Side-chain substitutions in a minibinder against Pseudomonas ZapA

The site on the cell division protein ZapA from Pseudomonas asks a binder to cover nonpolar helical surfaces, accommodate the charged side chains among them, and satisfy the backbone of a strand. All structures and effects on binding described here are model predictions, with no laboratory measurement behind them.

Target sequence: MNLDDGVEVFSILGNEYSVKAPPGEQQALRQAFGMLERTLAQTKRSHPTLIGDRLLVLAALNLCQRQVELSQGHAHAMDQCKSRIDALVSRCSDTQD

Starting binder, 63 residues: MSEELRERLRHGFSREEKEEIARLLAEVFSRSPNPPIGRYQSALLVLALMGEPGAEIEVPPLQ

Folding the sequences together gives this model.
Amino acid sequence: MNLDDGVEVFSILGNEYSVKAPPGEQQALRQAFGMLERTLAQTKRSHPTLIGDRLLVLAALNLCQRQVELSQGHAHAMDQCKSRIDALVSRCSDTQD
Amino acid sequence: MSEELRERLRHGFSREEKEEIARLLAEVFSRSPNPPIGRYQSALLVLALMGEPGAEIEVPPLQ
């Protein structure tokens, strides 16, 4: 009698997070997490010196590319997004000293 | 793992930078060929990027 439907806990980069999905969408949530987790692992292997937010952001970009079929509109938005994120990553290096 | 290291992992970007990244990622994922999966990927990424450890979010149903 203490079951709370729709809440699942996921571990991302060593932290646990809870996500509540609408009924009938838990499979999509699990698929989304599985893709993210696999992409994080692959990104870490390709870029072993990346940690934290930099690793997460690069994995997110890789995940977008993996999911996107080649369409002109989506590819253009991804390229613009990647350029802006790359600029932000460069500034993060300056703030770390 | 030290608490200071965990703090740096979560706050490598400023809050404003994280918000901009979250908005850009959400726009890209909104064009995903599988919209339910794209919504959850965006939610998970925003949570990991901006959320405190143990944070919980509720994803609203599609209209």
């Amino acid at each position: 009698m203490n079951l709370d439907d729709g809440v699942e806990v996921f571990s991302i980069l060593g932290n646990e997070y809870s996500v509540k999905a609408p009924p009938g969408e838990q499979q999509a949530l699990r698929q989304a997490f599985g893709m993210l987790e696999r992409t994080l692992a692959q990104t870490k292997r390709s870029h072993p010196t990346l940690i934290g937010d930099r690793l997460l952001v690069l994995a997110a970009l890789n995940l977008c590319q993996r999911q996107v079929e080649l369409s002109q509109g989506h590819a253009h938005a991804m390229d613009q997004c990647k350029s802006r994120i790359d600029a932000l990553v460069s500034r993060c290096s300056d703030t770390q000293d | 793992m030290s608490e200071e290291l965990r703090e740096r992992l979560r706050h490598g970007f400023s809050r404003e930078e994280k918000e901009e990244i979250a908005r850009l990622l959400a726009e890209v994922f909104s064009r995903s060929p599988n919209p339910p999966i794209g919504r959850y990927q965006s939610a998970l990424l925003v949570l990991a990027l901006m959320g405190e450890p143990g944070a919980e979010i509720e994803v609203p149903p599609l209209q």

The binder's second and third helices lie against the target's helices, while its tail hydrogen-bonds to the target's backbone at Glu16, Ser18 and Lys20. Substitutions are always in the binder, and each mutant is built from and compared with the best design so far.

The first mutant is Gln41Met + Glu56Arg. Gln41, in the third helix, rests against target Ala32 and Leu63 and hydrogen-bonds to target Gln67, while Glu56, in the tail, touches target Ser18. The pair comes out ahead in the prediction and is kept. Met41 gives up the hydrogen bond but adds target Met35 and Leu36, and Arg56 still touches target Ser18. A flexible nonpolar side chain plausibly suits this greasy patch better than an amide, although neither substitution is tested alone.

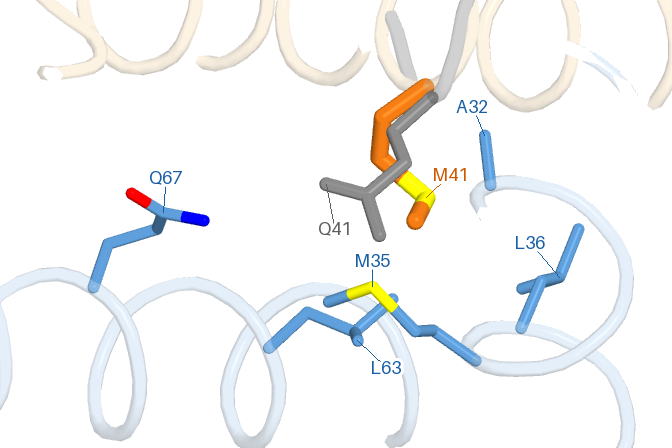
Gln41Met beside target Ala32, Met35, Leu36, Leu63 and Gln67, with the old side chain gray, the new one orange and target residues blue. Here and below, any dashes link polar atoms that lie close in one sampled model; the description keeps to bonds found in a majority of the models.

Tyr40Ala removes a third-helix ring that contacts target Ala21, Glu25, Ala28 and Leu29 and hydrogen-bonds to that glutamate. The predicted effect is positive, and Ala40 is carried forward. The alanine reaches only target Leu29, but binder Pro36 now meets target Glu25 and binder Val59 meets target Pro22. The ring may have been holding neighboring parts of the binder away from the surface.

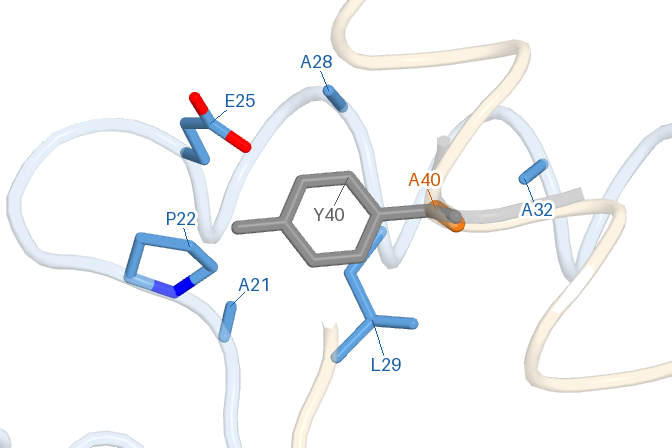
Tyr40Ala with target Ala21, Pro22, Glu25, Ala28, Leu29 and Ala32.

His11Asn changes a first-helix residue that has no consistent contact with the target. The mutant scores about level with the best design so far and is not kept. Asn11 only grazes target Arg54, probably too lightly to matter.

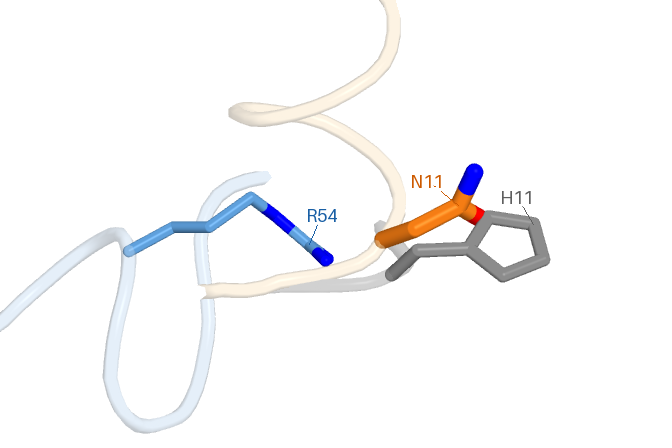
His11Asn near target Arg54.

Leu25Ile alters a second-helix side chain that lies against target Ala60 and Ile85. This mutant is superior by the score and becomes the best design so far. Ile25 itself only brushes target Ala60 and Cys64. Binder Val28 gains side-chain contact with target Gln67 and Val68, and binder Leu45 with target Leu63, while backbone hydrogen bonds to target Asp53 and Gln67 disappear. Branching closer to the backbone may let the helices settle differently, but the contacts of Ile25 alone do not explain the gain.

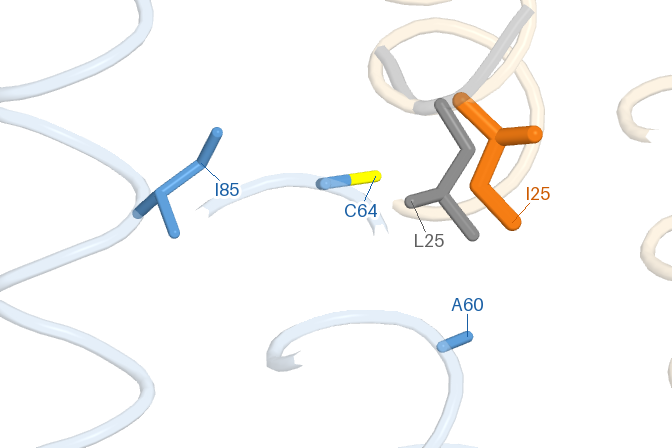
Leu25Ile with target Ala60, Cys64 and Ile85.

His11Asn is tried again, now alongside Ile25, with the histidine still making no lasting target contact. The prediction is essentially unchanged, so His11 stays. Asn11 again skims target Arg54. Elsewhere, binder Leu5 gains target Leu61, while the second helix loses contacts with target Met78, Cys81 and Arg84, with no evident net effect.

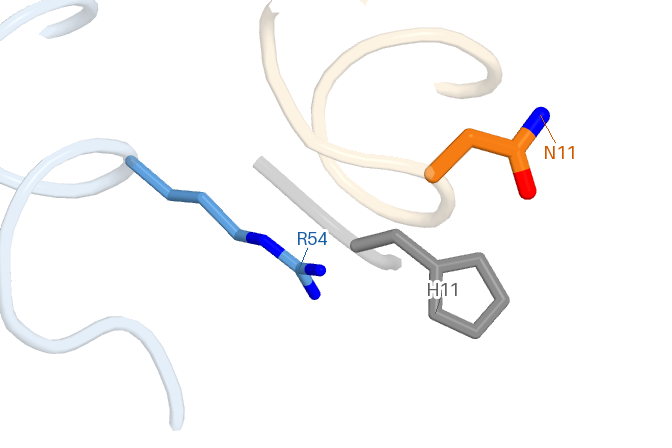
His11Asn near target Arg54, with the old binder superimposed on the new pose.

Leu47Gly + Leu62Ala shortens two leucines. Leu47, in the third helix, leans on target Tyr17, and Leu62, in the tail, lightly touches target Glu25. The combination is expected to help and is retained. Neither new residue holds a contact with the target, yet binder Leu44 gains target Val19, Ile25 settles on target Ala60, and Leu5 reaches target Leu61. The second helix loses its contacts with target Met78, Cys81 and Arg84. Less bulk may allow a closer fit to the strand, though the benefit cannot be assigned to either substitution.

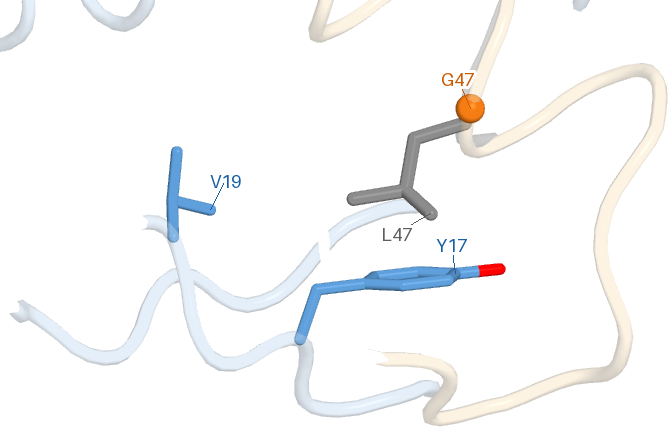
Leu47Gly with target Tyr17 and Val19.

In Glu17Asp + Glu52Pro, the second-helix Glu17 has no regular target partner, and Glu52, in the loop after the third helix, only grazes target Tyr17. The pair comes out about even and is set aside. Asp17 remains out of contact and Pro52 keeps the same faint one, suggesting that both positions are peripheral. Regained second-helix contacts with target Met78 and Cys81 bring no clear benefit.

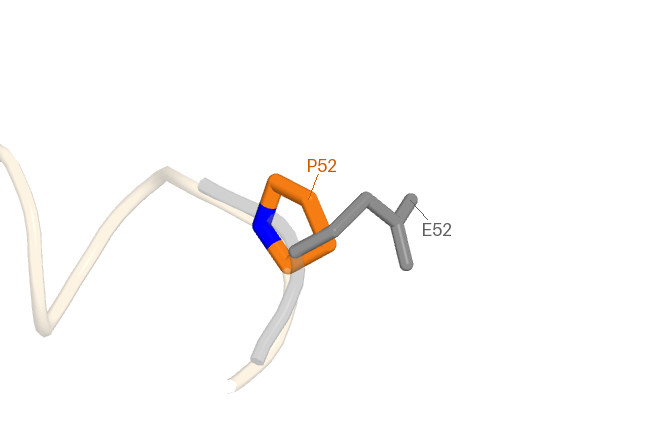
Glu52Pro with the old binder superimposed on the new pose and no target residue near enough to draw.

Ser32Ala + Pro36Ala replaces a loop serine that by now only brushes target Gln67, and a proline at the start of the third helix that rests on target Glu25. The predicted effect is neutral, and neither is adopted. Both alanines preserve these contacts, so the hydroxyl and the ring appear dispensable.

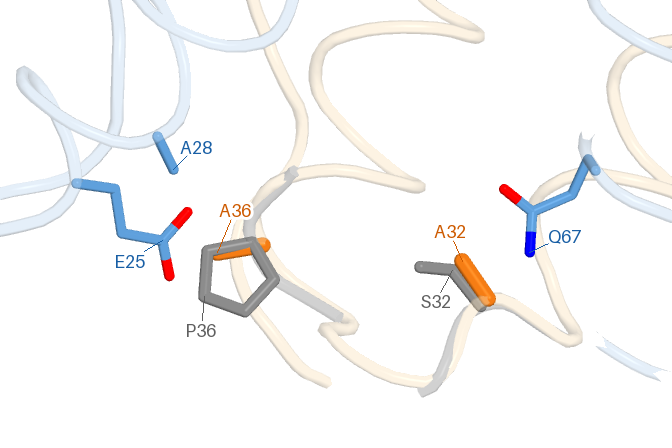
Ser32Ala and Pro36Ala with target Glu25, Ala28 and Gln67.

Val28Thr + Glu52Pro combines a change at second-helix Val28, which sits against target Cys64, Gln67 and Val68, with replacement of the glutamate skimming target Tyr17. By the score the mutant is comparable to the best design so far, which stands. Thr28 keeps target Cys64 and Gln67 but loses Val68, and Pro52 remains marginal. Threonine has nearly the shape of valine, which may be why its hydroxyl is tolerated.

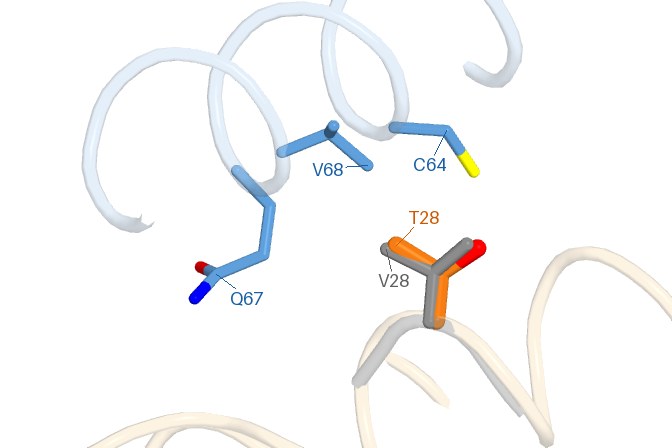
Val28Thr with target Cys64, Gln67 and Val68.

Glu7Arg + Pro36Ala reverses a first-helix charge that has no stable target contact and again replaces the proline against target Glu25. The pair is expected to make little difference and is dropped. Arg7 finds no partner, which probably leaves its charge irrelevant to the interface, and Ala36 retains the proline's contact.

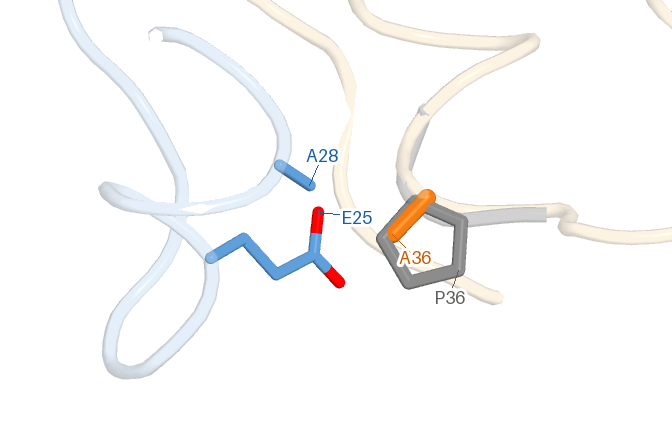
Pro36Ala with target Glu25 and Ala28.

Ile37Met + Pro60Ser changes a third-helix residue lying on target Ala28 and Gln31 and a tail proline just touching target Pro22. The mutant scores much the same and is not carried forward. Met37 keeps target Gln31 and trades Ala28 for Ala32 and Met35, Ser60 grazes target Pro22 and Glu25, and binder Ala48 gains target Tyr17. The longer side chain seems to exchange one patch of surface for another of similar value.

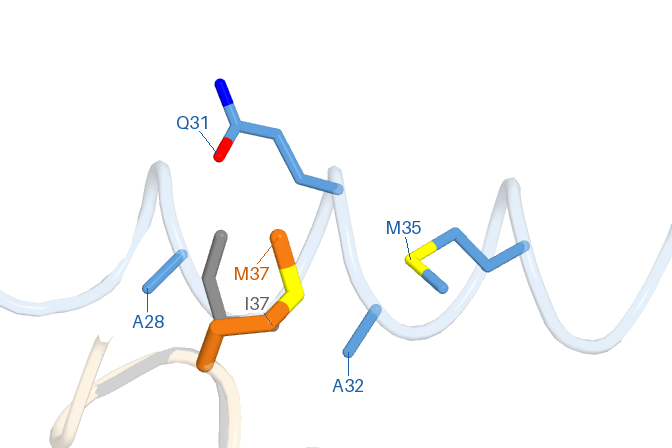
Ile37Met with target Ala28, Gln31, Ala32 and Met35.

Leu9Phe + Ile25Leu enlarges a first-helix residue and restores the original leucine at position 25. Leu9 contacts target Arg54 and Leu58, with a backbone hydrogen bond to the arginine, and Ile25 rests on target Ala60. The prediction shows no clear change, and the pair is not kept. Leu25 still meets target Ala60, but Phe9 has no steady partner, and binder Leu5 and Arg10 lose target Leu61 and Arg54, respectively. The first helix may contribute little, and any advantage of isoleucine at 25 may depend on its surroundings.

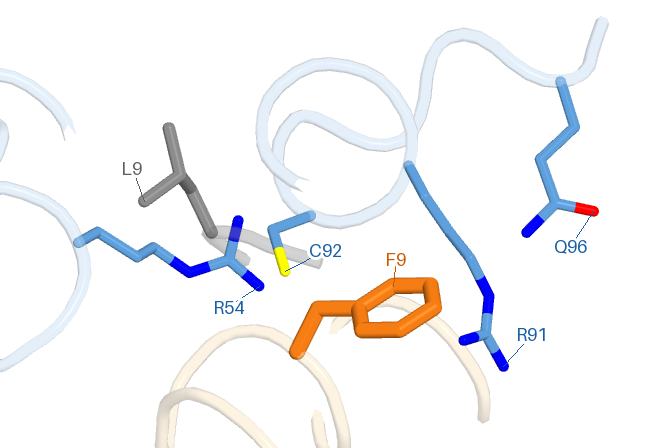
Leu9Phe with target Arg54, Arg91, Cys92 and Gln96, the old binder superimposed on the new pose.

Leu9Gln + Lys18Ile replaces the leucine against target Arg54 and Leu58, together with a second-helix lysine that forms a salt bridge with target Asp53. The result is roughly a tie in the prediction, so both original residues remain. Gln9 makes no lasting contact, Ile18 only brushes target Val57, and binder Leu5 and Arg10 again lose their partners. These losses cost little, perhaps because the nonpolar core supplies most of the predicted binding.

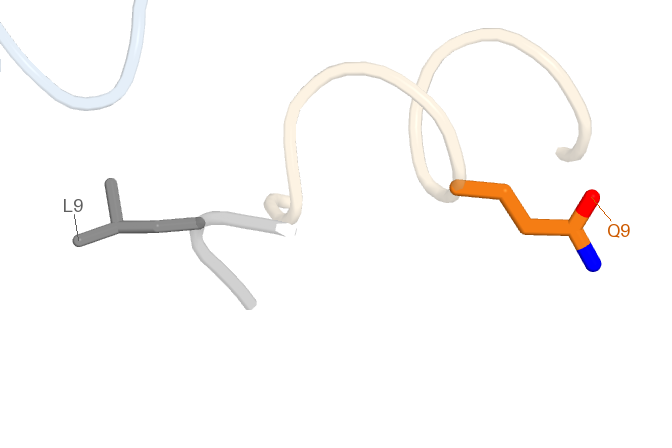
Leu9Gln with the old binder superimposed on the new pose and no target residue within drawing distance.

Ser32Ala is next tested alone, at the loop position that skims target Gln67. It is expected neither to help nor to hurt, and Ser32 stays. Alanine makes the same light contact, again suggesting that the hydroxyl adds little.

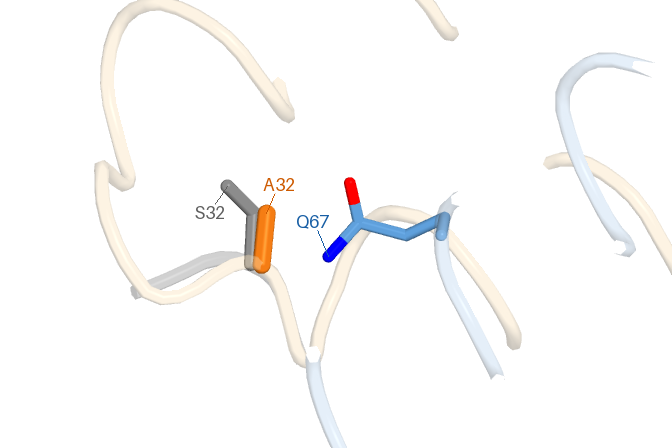
Ser32Ala beside target Gln67.

Lys18Arg + Val28Ile enlarges both the lysine paired with target Asp53 and the valine against target Cys64, Gln67 and Val68. The mutant is on a par with the best design so far by the score and is not adopted. Arg18 preserves the salt bridge and Ile28 has the same neighbors as valine, while binder Arg10 loses its hydrogen bond to target Arg54. The extra bulk apparently reaches nothing new.

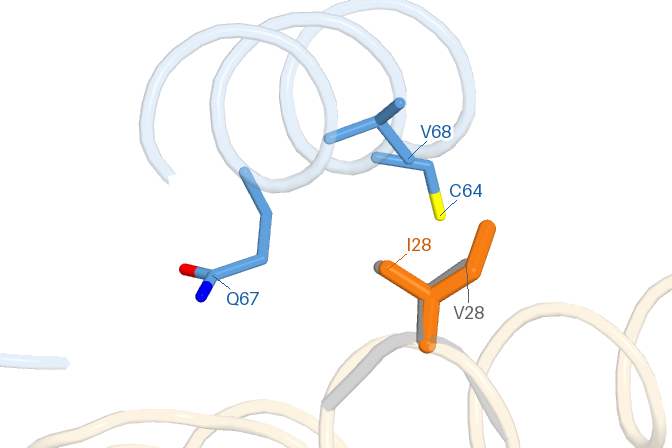
Val28Ile with target Cys64, Gln67 and Val68.

Glu52Pro is tested by itself, replacing the loop glutamate that grazes target Tyr17. Its predicted effect is negligible, and Glu52 is retained. Proline touches the tyrosine just as faintly, consistent with a position where neither charge nor rigidity matters much.

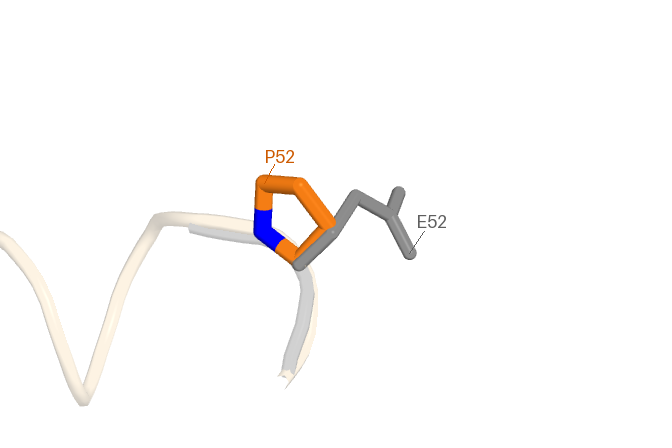
Glu52Pro with the old binder superimposed on the new pose and no target residue close enough to show.

The best design overall carries Leu25Ile + Tyr40Ala + Gln41Met + Leu47Gly + Glu56Arg + Leu62Ala. It scores far above the starting binder, and its interface is predicted with confidence.

Final sequence: MSEELRERLRHGFSREEKEEIARLIAEVFSRSPNPPIGRAMSALLVGALMGEPGARIEVPPAQ

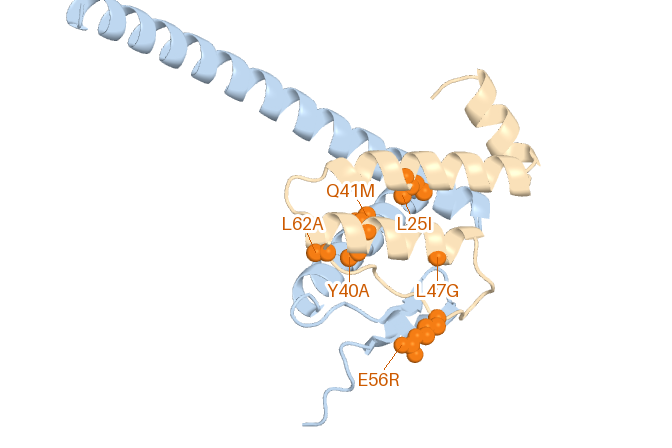
The whole final complex, with the target pale blue, the binder pale orange and side chains that differ from the start as orange spheres.

The predictions favor a closely fitted nonpolar face on this target. Binder Met41, Leu44, Leu45, Ala48 and Leu49 cover a surface that includes target Ile12, Val19, Ala32, Phe33, Met35, Leu36, Leu56 and Leu63. Binder Phe13, Ile21, Ile25, Val28 and Phe29 extend the coverage from target Val57 to Val68. In the tail, Ile57 and Val59 supply backbone hydrogen bonds to target Ser18 and Lys20. Many of these positions are never varied, so their importance is inferred from the modelled contacts.

The favored side chains are alanine at binder position 40, a branched aliphatic residue at 25, and something near the size of valine at 28. Methionine at 41 and small residues at 47 and 62 are supported only as members of pairs. The same holds for Arg56, which ends up near the like-charged target Lys20 and is no evidence that a positive charge belongs there. Binder Lys18 and Arg39 form salt bridges with target Asp53 and Glu25, although the first appears dispensable.

The predictions argue against a bulky tyrosine at binder position 40, despite its many contacts, and more tentatively against keeping both leucines at 47 and 62. They give little reason to pursue the peripheral changes tried at binder positions 7, 11, 17, 32 and 52, and favor adjusting side-chain size so that the nonpolar core can sit close to the target.